# Designing a minibinder against FliT

Our target is the flagellar protein FliT from Nitrosomonadaceae.

Target sequence: MMMTSAENLAVFQSLSDLTGEMREAAQGSEWDRLAGLERRCAALVAQLESAEAVRLPQDMQRQKVELIHKILADDAAIREYTEPWIRQVQALLGTASRSRCVRQAYESGAWNF

Starting binder: QFAERLFEKLLKMAGNGGNSRLVAPFMIMLIMKRWQRLLKRLLKLDNGEEEEEEEEEEEEEEE

Every structure and binding effect here comes from a model, and none is an experimental finding.

## The binder's two helices

We begin with M13E, in the binder's first helix, and predicted affinity is essentially unchanged. Neither methionine nor glutamate makes steady contact with the target, so the starting design remains our parent.

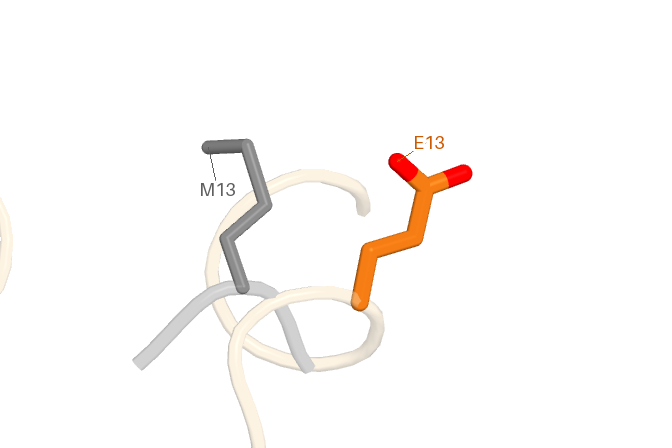
M13E, with the old binder laid onto the new pose and no target residue near enough to draw; close-ups show old side chains in gray, new ones in orange and target residues in blue. Throughout, dashed lines are the polar contacts of just the one model drawn; the text goes by what most predictions agree on, which may be fewer bonds.

Round two pairs A24Q with F26L, and predicted affinity increases. Alanine only grazes target W31, whereas glutamine rests against both W31 and W85. The smaller leucine keeps target V89 but gives up L93. The pose shifts too, and binder R34 no longer sits near the like-charged target R39. Better coverage of the tryptophans may help, though we cannot separate these effects. This becomes the parent.

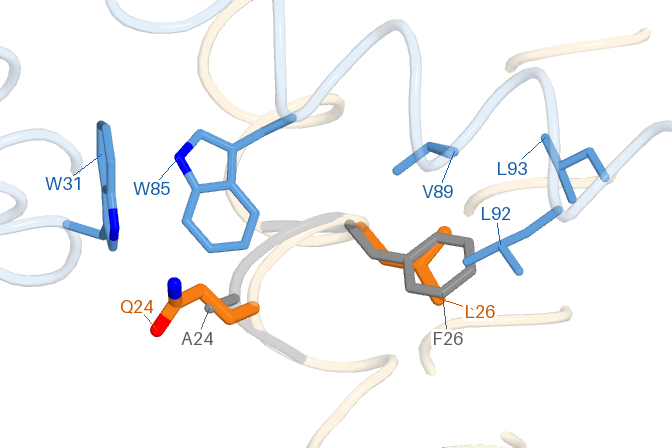
F26L and A24Q with target W31, W85, V89, L92 and L93.

Next comes L45N, which is predicted to be harmless. Asparagine keeps target E49 and loses L48, while binder D46 picks up target F12. The leucine seems dispensable, but with no gain we keep the parent.

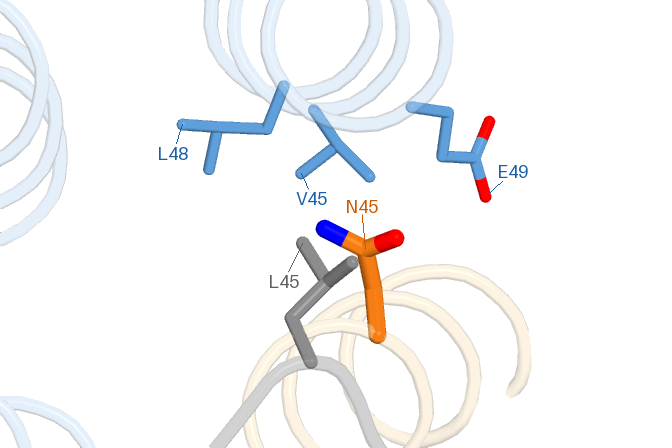
L45N beside target V45, L48 and E49.

With L6F, Q24A and I28L together, computed binding goes down. Binder F6 reaches target Y106 and W111, and L28 adds target I86 to the isoleucine's contacts. Alanine at 24, however, only brushes the tryptophans. That loss would fit round two, although either companion could be responsible. We discard all three.

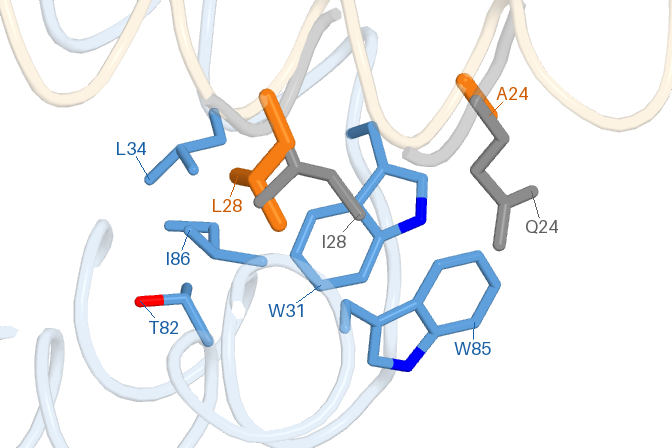
I28L and Q24A among target W31, L34, T82, W85 and I86.

## The stretch facing target E38 to I68

Round five brings L38T, K40R and D46E, and computed binding goes up. Threonine preserves the leucine's packing on target C41, A42 and V45, and its hydroxyl allows a hydrogen bond to target E38. Glutamate, longer than aspartate, keeps the salt bridge to target K64 and also packs against K64 and I68. Position 40 has no steady partner either way. Positions 38 and 46 offer the likelier explanations, and all three substitutions go forward.

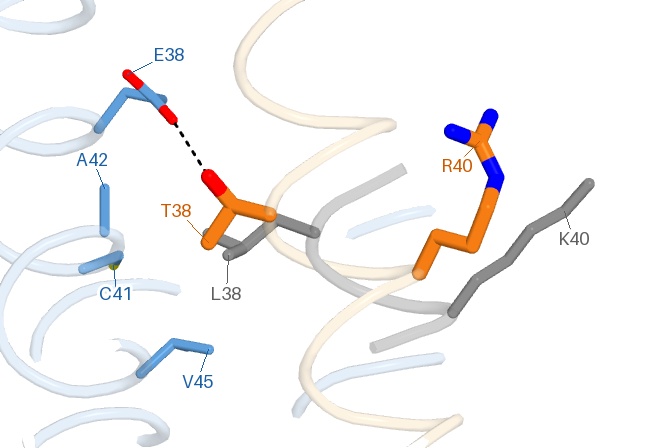
L38T and K40R with target E38, C41, A42 and V45.

M29F and L45Q leave predicted affinity about where it was. Phenylalanine covers target I86 and V89, just as methionine does. Glutamine keeps target L48 and E49 and adds a hydrogen bond to the L48 backbone, with no evident benefit. The parent stays.

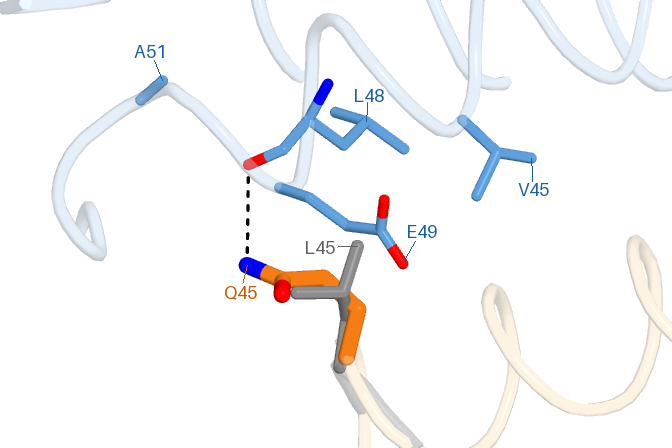
L45Q near target V45, L48, E49 and A51.

Now take E46L with E60Y: computed binding holds steady. Leucine trades target K64 for F12 while keeping I68, and position 60 stays clear of the target. Notice that binder E49 now forms a salt bridge with K64, perhaps making up for the lost one. Neither substitution is kept.

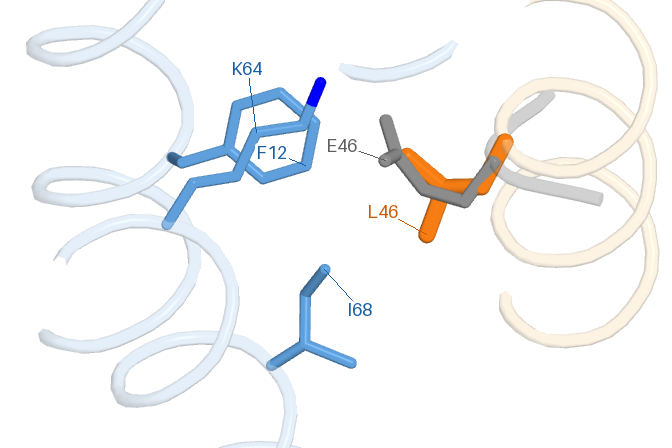
E46L with target F12, K64 and I68.

## Around target W31 and L93

In round eight, G15R and M27Y are predicted to be helpful. Tyrosine packs on target W31 as methionine does, and adds a hydrogen bond to target D32. A ring with a hydroxyl plausibly suits a tryptophan next to an acid. Position 15 has no steady contact, though replacing glycine could stabilize its helix. Both enter the parent.

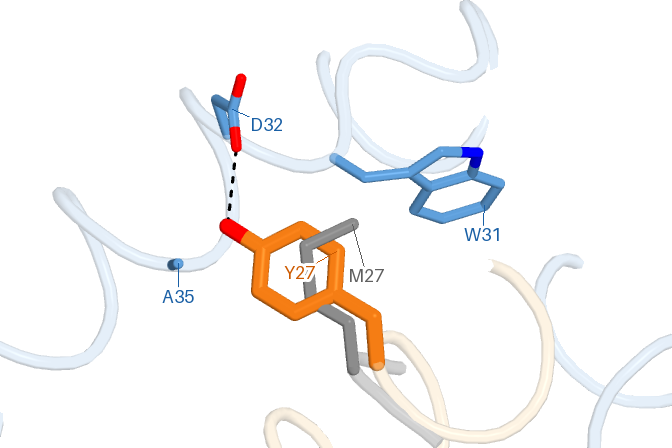
M27Y beside target W31, D32 and A35.

We then combine L10V, Y27H and L45F, and predicted affinity decreases. The shorter histidine loses the W31 packing and the D32 hydrogen bond. Valine at 10 loses a faint contact with target L93, as the pose shifts and binder F7 leaves L93 too. Phenylalanine at 45 keeps the leucine's partners. Losing the tyrosine is a reasonable suspect, but untested alone. We return to the parent.

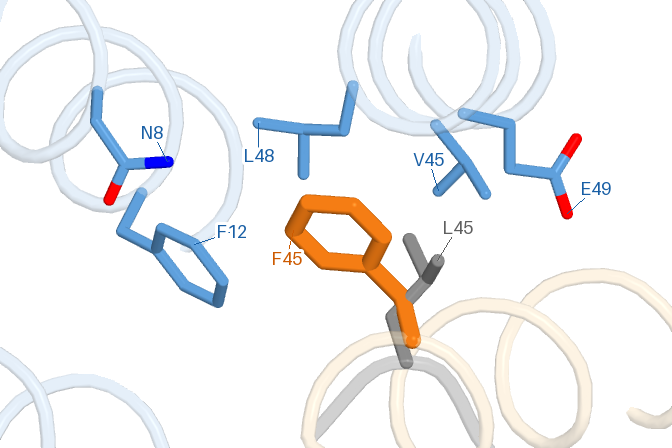
L45F with target N8, F12, V45, L48 and E49.

Round ten is F7V alone, and predicted affinity increases. Phenylalanine lies against target V89 and L93, while valine has no steady contact. Why would removing contacts help? Binder L22 now packs on L93, so the ring may have obstructed a better arrangement. We carry V7 forward.

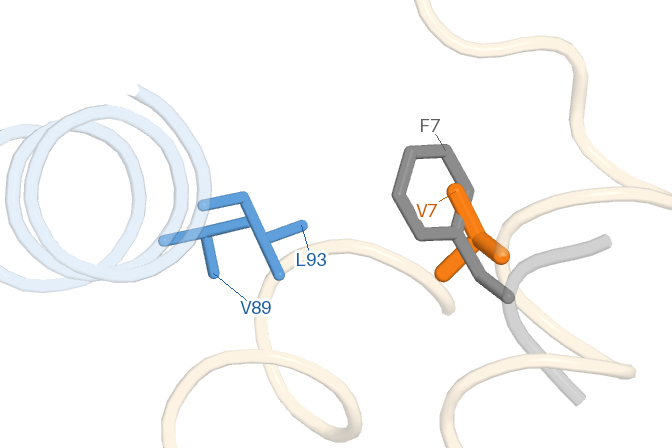
F7V near target V89 and L93.

## Along the long binding helix

With R34L, L42Q and E53K, computed binding goes down sharply, and the complex can no longer be placed with confidence. In the parent, binder R34 only skims target E38 and E53 has no steady partner, but L42 sits against target F12, L15 and V45. A polar amide on that hydrophobic patch is the likeliest cause, although we have no reliable new contacts to check. The set is dropped.

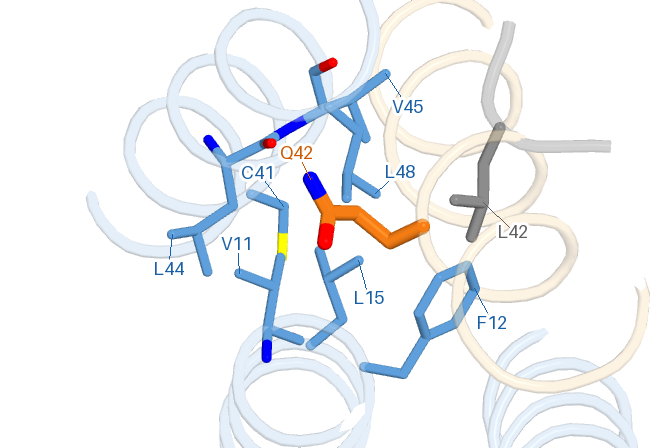
L42Q laid onto the parent's pose, with target V11, F12, L15, C41, L44, V45 and L48.

The next pair, P25Q and I31V, is predicted to be harmful. Glutamine keeps target W85, adds V89 and hydrogen-bonds to Q88. The shorter valine keeps target L34 and A35 but loses W31. The pose shifts, and binder L22 comes off target L92 and L93. These losses may outweigh the new contacts, and we keep the parent.

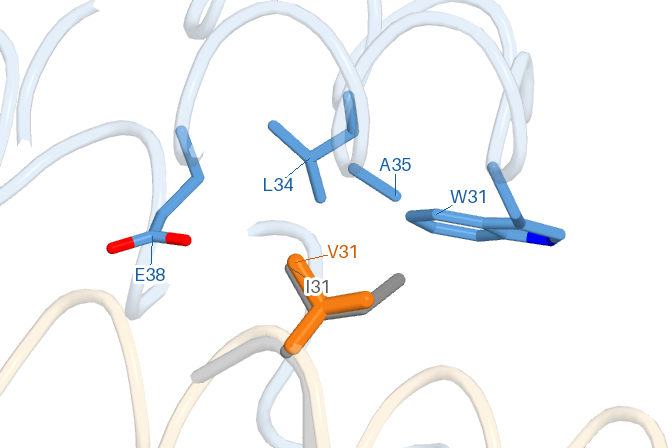
I31V with target W31, L34, A35 and E38.

L45V with E60A makes no appreciable difference to predicted affinity. Valine touches target L48 and E49 like the leucine, and position 60 again has no steady partner. Both positions look tolerant, and the parent stands.

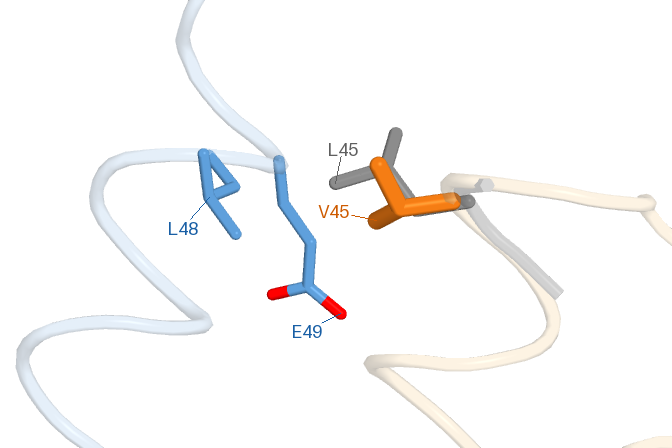
L45V against target L48 and E49.

Round fourteen tries R21E and Q36D, and computed binding stays level. Position 21 gives up target L92 for a glancing contact with Q88, and binder L22 loses L93. Position 36 exchanges a hydrogen bond to target D75 for a salt bridge with R79. Gains and losses may cancel; neither substitution is adopted.

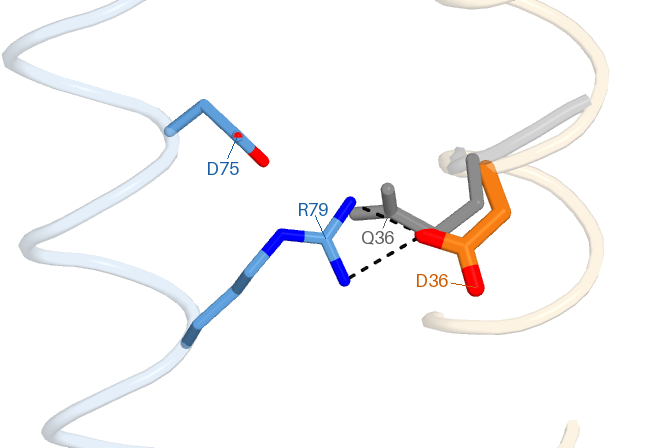
Q36D with target D75 and R79.

## The binder's N-terminus and position 31

For A3L and L10Q, predicted affinity decreases. Position 3 makes no steady contact before or after, and position 10 loses only its light touch on target L93. Those contacts explain little, but the pose shifts and binder Q24 loses target W85, suggesting an indirect effect. We leave both behind.

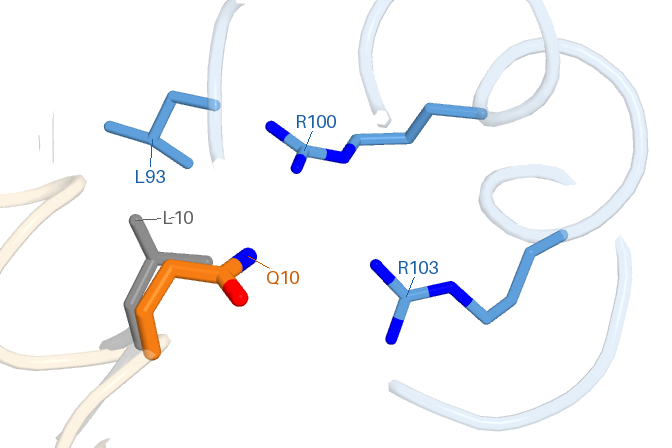
L10Q near target L93, R100 and R103.

F2V, L22V and I31F together are predicted to be very harmful. Both valines lose target L93, which binder F2 had only grazed. Phenylalanine at 31 keeps target L34 but leaves W31 and A35 for M22, E38 and I78, while binder M32 loses I78. The ring may crowd its neighbor, though the blame could be shared. The parent is retained.

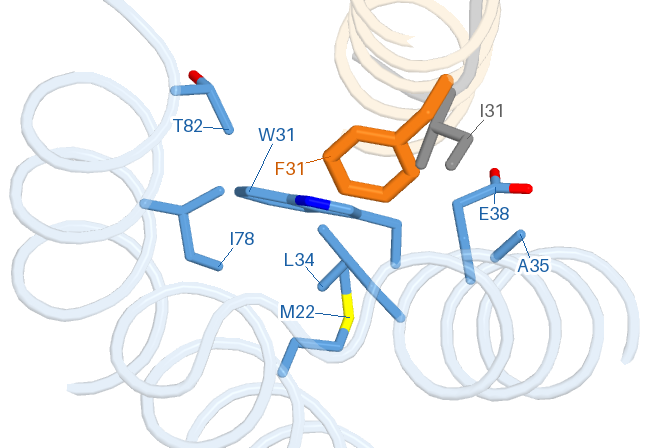
I31F among target M22, W31, L34, A35, E38, I78 and T82.

## What FliT wants from a binder

The best design comes from round ten and carries F7V, G15R, A24Q, F26L, M27Y, L38T, K40R and D46E. Its predicted binding is far better than the start's, and its interface is modelled with confidence.

Final binder: QFAERLVEKLLKMARNGGNSRLVQPLYIMLIMKRWQRTLRRLLKLENGEEEEEEEEEEEEEEE

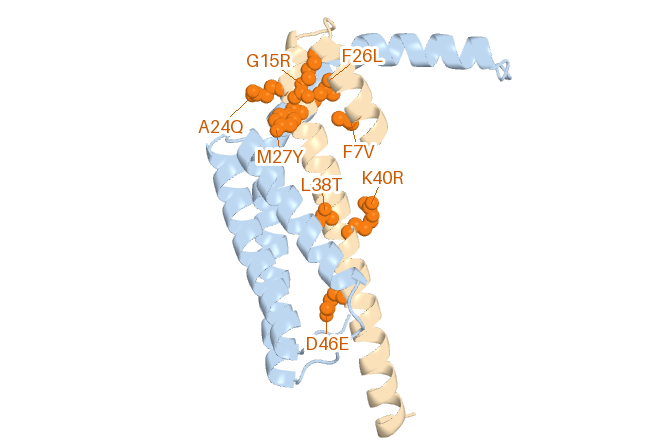
The whole final complex, with the target pale blue, the binder pale orange and side chains that differ from the start as orange spheres.

The predictions favor one long helix with a largely hydrophobic face. Binder L22, L26 and M29 cover the target's I86 to L93 stretch, while Q24, P25, I28 and I31 gather around its tryptophans. Binder M32 and W35, never varied, occupy the middle, and L42 meets target F12, L15 and V45.

Polar groups appear useful where they both pack and find a partner: binder Y27 with target D32, T38 with target E38, and E46 with target K64. Position 45 accepts several side chains, and positions 13 and 60 seem indifferent to those tried.

The predictions argue against phenylalanine at binder position 7, the only preference that a single substitution establishes. More tentatively, they discourage a polar residue at 42, shorter side chains at 22, 24 or 27, replacing L10, and either shrinking or enlarging I31.